Side-chain replacements in a minibinder against a cupin type-2 domain-containing protein

The site on this cupin type-2 domain-containing protein is a stretch of strands and loops where nonpolar side chains lie among glycines, serines and acidic residues. A binder has to cover this mixed surface without stripping water from polar groups that it cannot partner. The structures here are computed, as are the outcomes, so every effect on binding is a prediction and not a measurement.

Target sequence: MRVTRISQAEPFSPVGHEGVGPVRLQGGALTPTSDFTVALSHYLPGAEAQLAPQEAETVYVVLSGELTMSSEGTDEVLTALDSVHFTVGTLRTVTNTTTLPASMLVIRATS

The starting binder has 65 residues and meets the target with two helices and the loops at its ends: NKREKEFSSAKEYNEFFRKEGIEAYEKLAKELRQGVKSGKLTKEEGEQKIKDLKKQMEDWIAMLQ

In silico complex, binder last:
Amino acid sequence: MRVTRISQAEPFSPVGHEGVGPVRLQGGALTPTSDFTVALSHYLPGAEAQLAPQEAETVYVVLSGELTMSSEGTDEVLTALDSVHFTVGTLRTVTNTTTLPASMLVIRATS
Amino acid sequence: NKREKEFSSAKEYNEFFRKEGIEAYEKLAKELRQGVKSGKLTKEEGEQKIKDLKKQMEDWIAMLQ
């Protein structure tokens, strides 16, 4: 059993993200995992994960606020406990189009 | 015009996001108070909206470091 306290979670800088602040919960160097990683990402008002393919199978779970998920010509607004699944290579954006912060879990396959 | 920001520590990162997030909530709270003064909202409507906003702010802050 390995616990990460939020006060000890390490921030990292994802490429192609503006106004987004992720921290590693599990799957970093100090918390190795076999099959998936977990991050917590905060999206300030107007923040964006720019259009890019998912590098691995990914699930987002919104925890607070609203985030707009866009993929394959479809937009979906997600709020608390809503989730979305992406296969590897799926092109997507994530945007906070509101005036308030939002946060979500990012669960990503390691392969 | 720096929307991406590099941080020298996790503490500096958390202070930045905390400050930016609180400012967003306070800006909306100020707008709600102005709506009450102008008559766009009743006092009761404004107070309830500010109470709900404060709860949302507190819950979001609890997810920061």
């Amino acid at each position: 059993m390995r616990v990460t306290r939020i006060s000890q979670a390490e921030p990292f800088s994802p490429v192609g993200h503006e106004g987004v602040g992720p921290v590693r919960l599990q799957g970093g160097a100090l918390t190795p995992t076999s099959d998936f990683t977990v991050a917590l990402s905060h999206y300030l008002p107007g923040a964006e994960a720019q259009l890019a393919p998912q590098e691995a199978e990914t699930v987002y779970v919104v925890l607070s606020g609203e985030l707009t998920m866009s993929s394959e010509g479809t937009d979906e607004v997600l709020t608390a406990l809503d989730s979305v699944h992406f296969t590897v290579g799926t092109l997507r954006t994530v945007t906070n189009t509101t005036t308030l912060p939002a946060s979500m879990l990012v669960i990503r396959a390691t392969s | 015009n720096k929307r991406e920001k590099e941080f020298s520590s996790a503490k500096e990162y958390n202070e930045f996001f905390r400050k930016e997030g609180i400012e967003a909530y306070e800006k909306l709270a100020k707008e709600l108070r102005q709506g009450v003064k102008s008559g766009k909202l009743t006092k009761e409507e404004g107070e309830q909206k500010i109470k709900d906003l404060k709860k949302q702010m507190e819950d979001w802050i609890a997810m920061l470091q």

Round 1 applies F17H and L64W to the starting design, the initial running best. Binder Phe17, in the first helix, rests against target Val20, Gly21 and Leu44, and Leu64, in the C-terminal loop, against target His42. The modelled interface deteriorates sharply, and the variant cannot be placed reliably. A polar imidazole may suit the nonpolar patch poorly, or tryptophan may be too bulky; the pair does not separate these explanations.

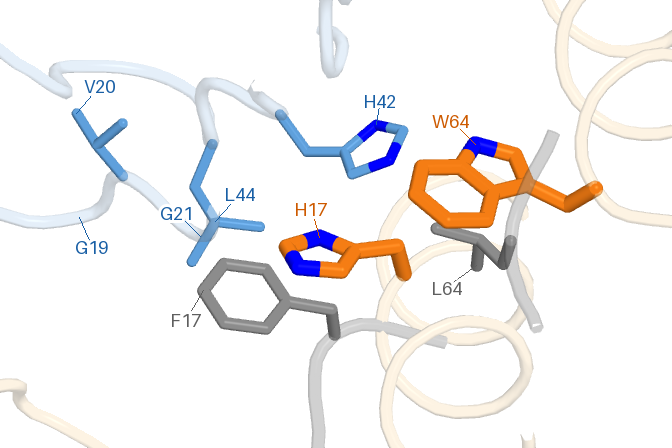
F17H and L64W, with old side chains gray, new ones orange, and target Gly19, Val20, Gly21, His42 and Leu44 blue. Only one of the repeated predictions is pictured each time, with dashes for its possible hydrogen bonds; the discussion ignores those that don't recur across predictions.

Round 2 combines Q56V and W60A in the second helix. Binder Gln56 grazes target Leu100, while Trp60 covers target His42 and Pro101 and hydrogen-bonds to Ser103. Computed binding goes down steeply, leaving no dependable bound arrangement. Loss of the large ring is a plausible cause, although the valine may contribute.

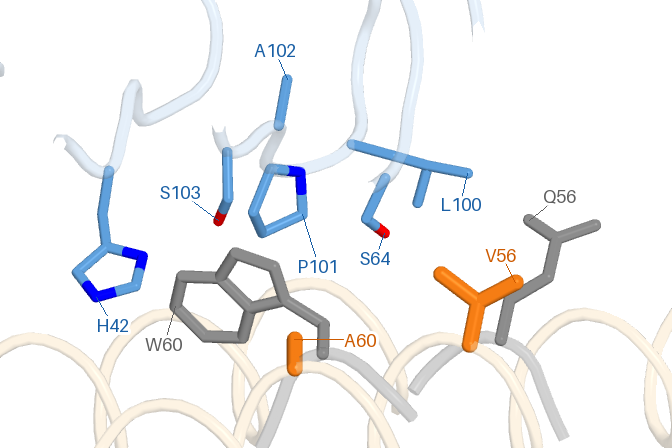
W60A and Q56V laid onto the earlier design's pose, near target His42, Leu100, Pro101 and Ser103.

In round 3, R3E reverses the charge of binder Arg3, an N-terminal loop residue in faint contact with target Glu18 and Gly19. Computed binding is essentially unchanged. The glutamate finds no lasting partner, suggesting that this position contributes little in the starting design.

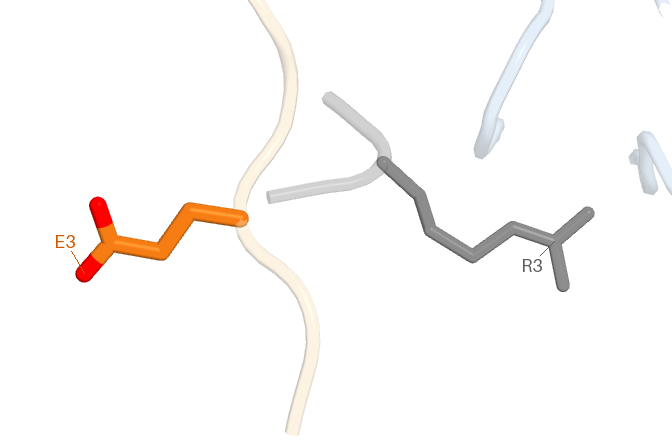
R3E, with the old binder laid onto the new pose and no target residue close enough to draw.

Round 4 pairs R3Q, at the same lightly engaged arginine, with L64V, at the binder leucine beside target His42. The modelled interface holds about level. Gln3 makes no steady contact and Val64 still meets His42, though binder Trp60 loses its own contact with that histidine. A smaller aliphatic side chain appears adequate at position 64.

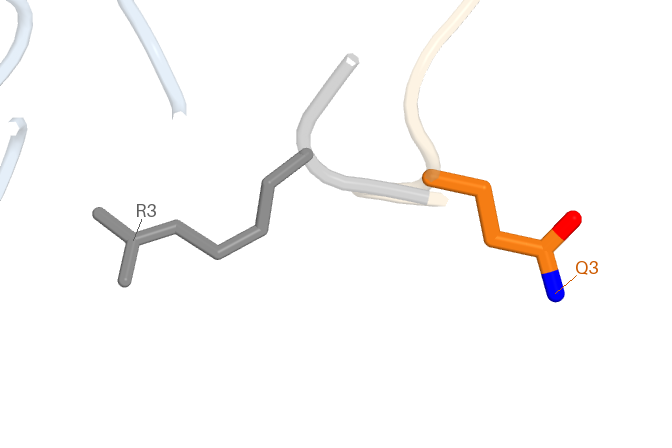
R3Q, with the old binder laid onto the new pose and no target residue within drawing range.

Round 5 brings E20Q and Q65F. Binder Glu20, in the first helix, lies against target Leu44; the terminal Gln65 touches target Ser7 and hydrogen-bonds to the backbone of Ile6 and Ala9. Computed binding goes down, and the binder's placement becomes uncertain. A phenylalanine side chain cannot supply such hydrogen bonds, which may matter, but the lost charge at position 20 could also contribute.

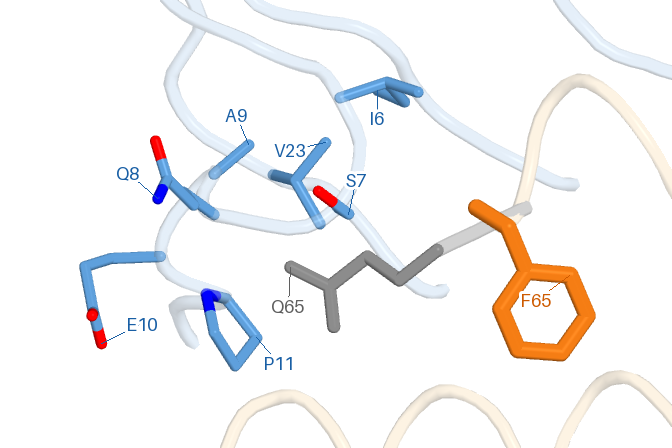
Q65F beside target Ile6 through Pro11 and Val23.

The replacements in round 6 are A10I and Q56N. Binder Ala10, in the first helix, sits on target Pro11, and Gln56 just reaches target Leu100. There is no appreciable change in computed binding. Ile10 keeps Pro11 and adds target Gln8, while the shorter Asn56 has no steady contact. Both effects may be small, or they may cancel.

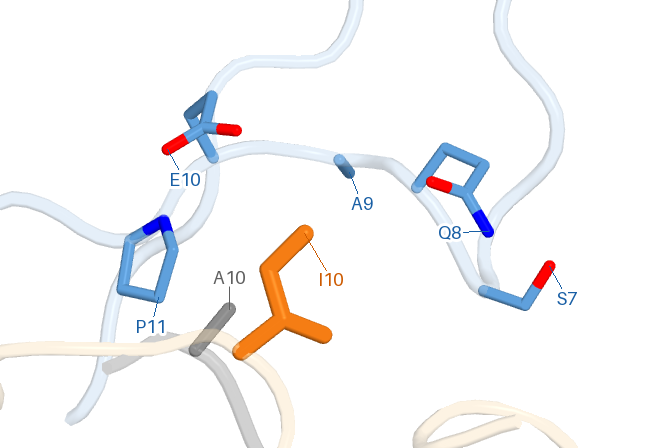
A10I with target Ser7 through Pro11.

Round 7 introduces Y13L and W60F. Binder Tyr13, in the first helix, spans target Pro11, Gly21 and Val23 and hydrogen-bonds to the Gly21 backbone; Trp60 engages target His42, Pro101 and Ser103. The modelled interface improves, and this variant replaces the start as the running best. Leu13 and Phe60 keep the packing contacts but give up the hydrogen bonds. Elsewhere, binder Phe7 gains target Pro11, Phe17 gains target His42, and Met63 gains target Leu40. Smaller nonpolar side chains may let their neighbours settle closer, though neither replacement can be credited alone.

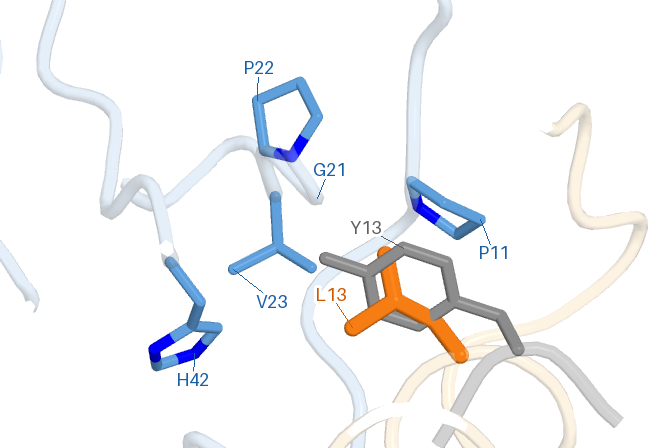
Y13L among target Pro11, Gly21, Pro22, Val23 and His42.

Round 8 tests M63L late in the second helix, where binder Met63 contacts target Leu40, His42, Leu63 and Ser103. Computed binding stays about the same, and methionine is retained. The leucine touches only target Leu63, so that nonpolar contact may supply much of what this position offers.

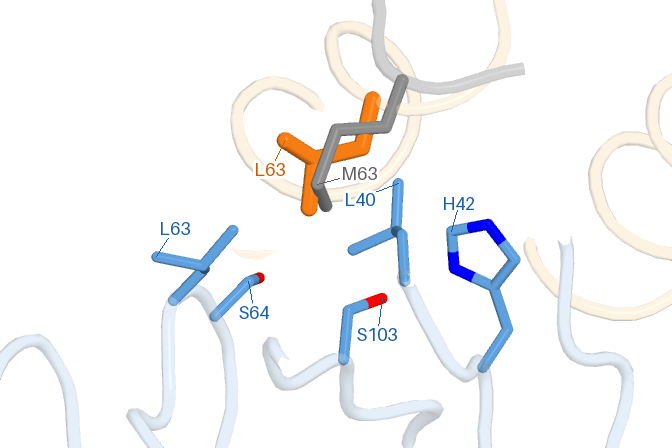
M63L facing target Leu40, His42, Leu63, Ser64 and Ser103.

In round 9, A10Y and Y25F alter the first helix. Binder Ala10 now lies against target Gln8, and Tyr25 against target Leu100 and Pro101. The modelled interface deteriorates. Tyr10 reaches target Ile6, Ser7 and Val23, while Phe25 keeps only Leu100. Binder Arg3 gains hydrogen bonds to the target backbone at Gly19 and Pro45, but Met63 loses target Leu40. The bulky Tyr10 may shift the binder, or the missing hydroxyl at position 25 may matter.

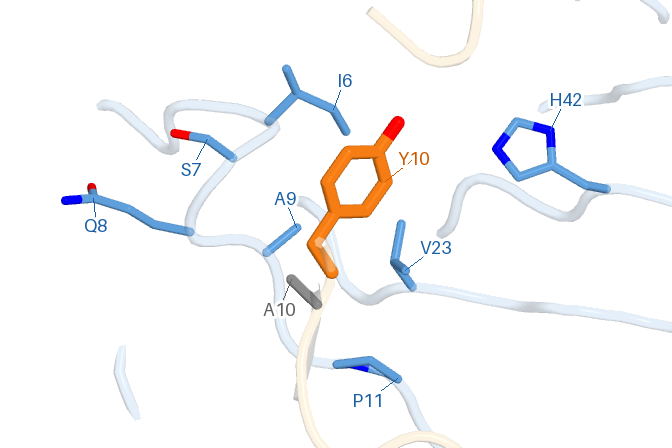
A10Y near target Ile6, Ser7, Gln8, Pro11 and Val23.

Round 10 couples E6H with M63Q. Binder Glu6, in the N-terminal loop, brushes target Ser13, and Met63 occupies the patch around target Leu40 and Leu63. Computed binding goes down despite new hydrogen bonds from His6 to target Ser13 and from Gln63 to target Ser64 and Ser103. Polar groups must shed water to form such bonds, which may not repay the lost methionine packing, although the histidine's share is unknown.

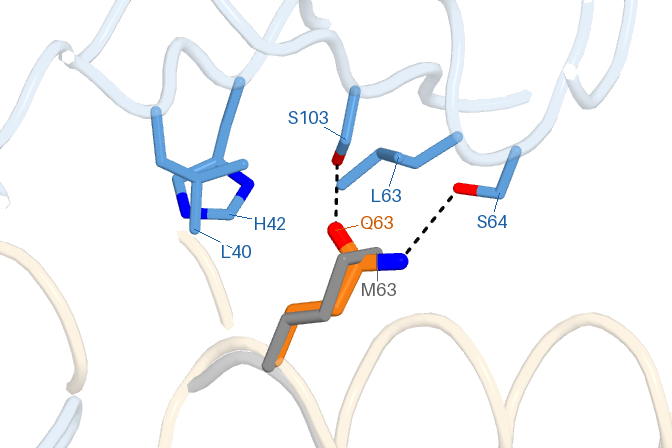
M63Q with target Leu40, His42, Leu63, Ser64 and Ser103.

Round 11 makes the single replacement S9W just before the first helix, where binder Ser9 lightly touches target Pro11. A large deterioration of the modelled interface follows, with no trustworthy placement of the binder. The indole may not fit here, and serine often caps the start of a helix, so the binder's own structure could also suffer.

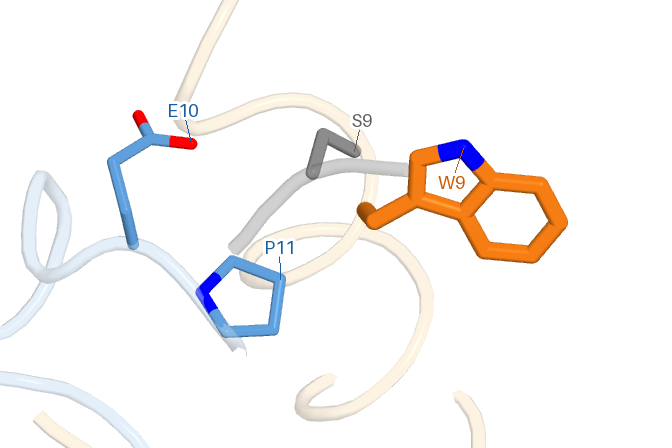
S9W laid onto the earlier design's pose, beside target Glu10 and Pro11.

Round 12 joins S8N and Q56S. Binder loop residue Ser8 skims target Glu10 and Pro11, and Gln56 skims target Ser64, Gly65, Leu100 and Pro101. Computed binding hardly moves. Asn8 stays marginally near Pro11, and Ser56 has no steady contact. Binder Arg3 gains hydrogen bonds to the backbone of target Gly19 and Pro45, a benefit perhaps offset by binder Glu4 approaching the like-charged target Glu18.

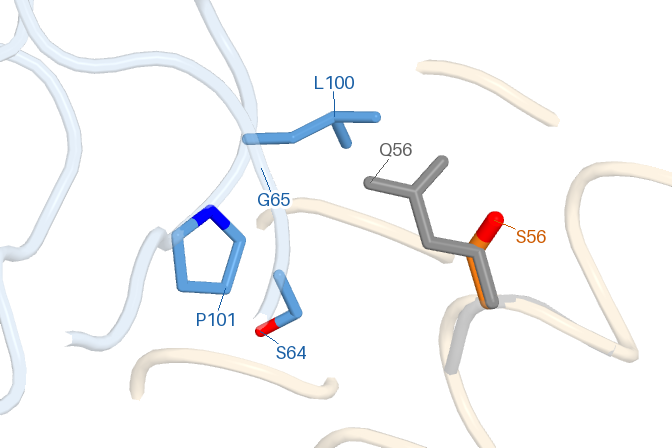
Q56S near target Ser64, Gly65, Leu100 and Pro101.

In round 13, F7R and N14D replace binder Phe7, a loop residue resting on target Pro11, and Asn14, a first-helix residue at the fringe of target Ile6 and Ser7. The modelled interface deteriorates. Neither new side chain holds a contact, and binder Leu13 loses target Pro11, Gly21 and Val23. New contacts from binder Ala10, Met63 and Gln65 apparently do not compensate. One or both charges may unsettle this largely nonpolar region.

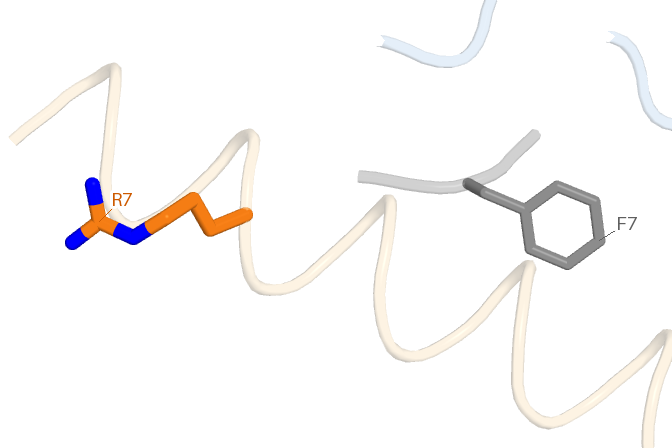
F7R, with the old binder laid onto the new pose and no target residue near enough to show.

Round 14 applies F16L and Y25M to the first helix. Binder Phe16 has slight contact with target Leu44, while Tyr25 lies across target Leu100 and Pro101. Computed binding goes down by a wide margin. Leu16 has no steady contact, Met25 retains only Pro101, and binder Met63 loses target Leu40, though Gln65 gains a backbone hydrogen bond with target Ser7. Either aromatic ring may help to position the helix.

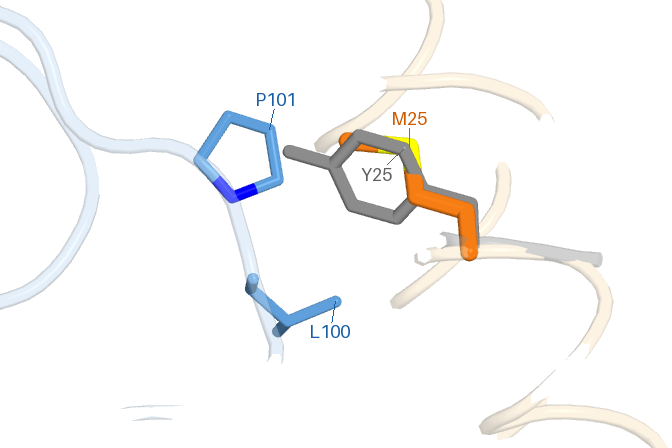
Y25M beside target Leu100 and Pro101.

Round 15 combines F16M, at that same phenylalanine near target Leu44, with L53Y, where binder Leu53 in the second helix meets target Leu100. The result is a fall in computed binding. The new side chains keep similar contacts and binder Gln56 gains Leu100, but binder Tyr25 loses it and Leu13 loses target Pro11 and Val23. Tyrosine may crowd the space around Leu100, although its effect is not isolated from F16M.

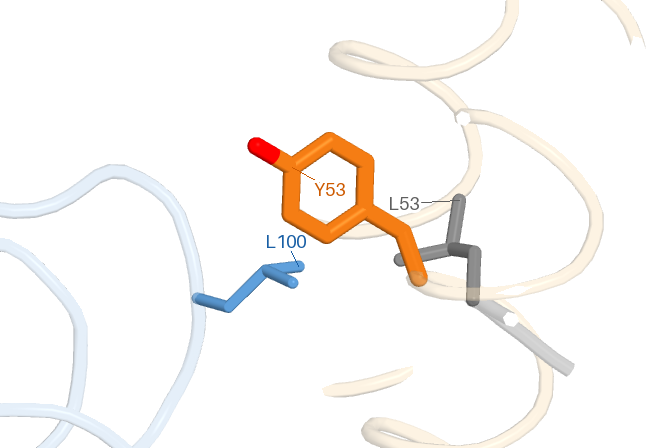
L53Y next to target Leu100.

Round 16 tries L53A alone, again replacing the binder leucine that leans on target Leu100. Computed binding goes up, and Ala53 joins Leu13 and Phe60 in the running best. The alanine scarcely reaches Leu100, while binder Gln56 now settles against it. Binder Tyr25 loses Leu100, Leu13 loses target Pro11, and Phe17 loses target Val20. Similar shifts accompany the tyrosine variant, so the contacts alone do not explain the gain; relief of crowding is one possibility.

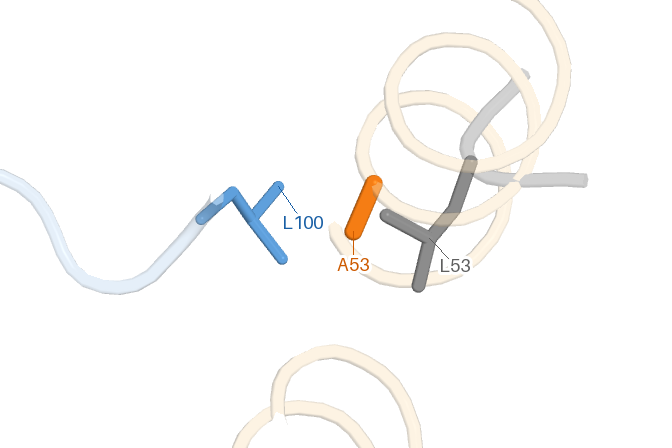
L53A next to target Leu100.

In round 17, M63R replaces binder Met63, which now contacts target Leu63 and Ser103. The modelled interface deteriorates. Arg63 still touches target Leu63 and hydrogen-bonds to its backbone, and binder Phe60 gains target Ala102. Taken with the leucine and glutamine variants, this suggests that position 63 prefers a nonpolar side chain, perhaps because partly burying a charge costs more than the hydrogen bond returns.

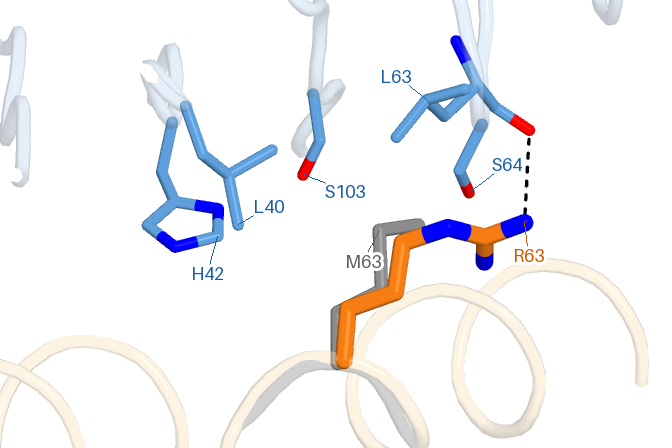
M63R among target Leu40, His42, Leu63, Ser64 and Ser103.

Round 18 places E4N and E6K in the N-terminal loop, where binder Glu4 lies against target Glu18 and Glu6 grazes target Ser13. The modelled interface improves, and both replacements are carried forward. Asn4 only brushes Glu18, Lys6 rests on Ser13, and binder Arg3 forms a salt bridge with Glu18. Binder Phe16 also gains target Leu44, and Ala24 gains target Leu100. A less acidic loop probably sits more easily beside Glu18, though the two replacements are not tested separately.

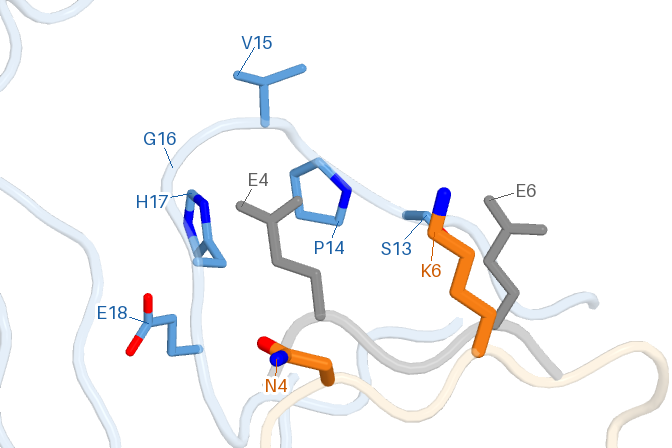
E4N and E6K along target Ser13 through Glu18.

The best design overall is that of round 18, which carries E4N, E6K, Y13L, L53A and W60F. Its computed binding is far above that of the start, and its interface is predicted with confidence.

Final sequence: NKRNKKFSSAKELNEFFRKEGIEAYEKLAKELRQGVKSGKLTKEEGEQKIKDAKKQMEDFIAMLQ

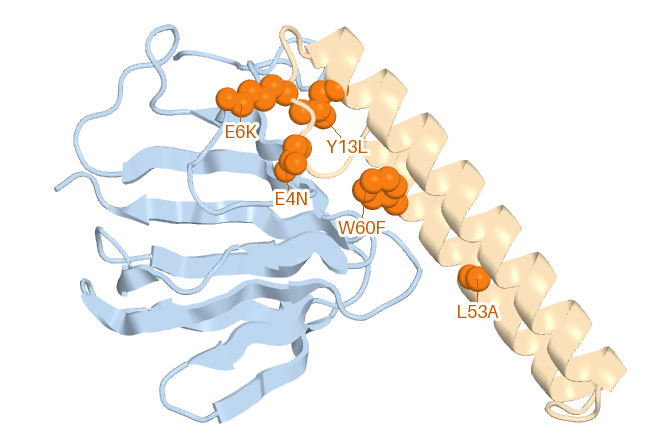
The whole final complex, with the target pale blue, the binder pale orange and side chains that differ from the start as orange spheres.

For this target, the predictions favor a nonpolar core of well-fitted side chains. On the binder's first helix, Leu13 covers target Gly21 and Val23, while Phe16, Phe17 and Glu20 gather around target Leu44; the preceding loop sets Phe7 on target Pro11. Toward the C-terminus, Phe60 covers target His42 and Pro101, methionine or leucine at 63 meets target Leu63, and leucine or valine at 64 meets His42. Target Leu100 is served by binder Ala24, Leu28 and Gln56, with a small residue preferred at 53. Beside target Glu18, the models favor a less acidic binder loop, in which Arg3 can form a salt bridge.

The predictions argue most directly against tryptophan at binder position 9 and arginine at 63. Paired replacements also caution, less specifically, against removing the aromatic rings at 7, 16, 17, 25 and 60, or adding large ones at 10, 53, 64 and 65. Extra hydrogen bonds do not reliably raise computed binding here, and the models give no support to trading nonpolar packing for them.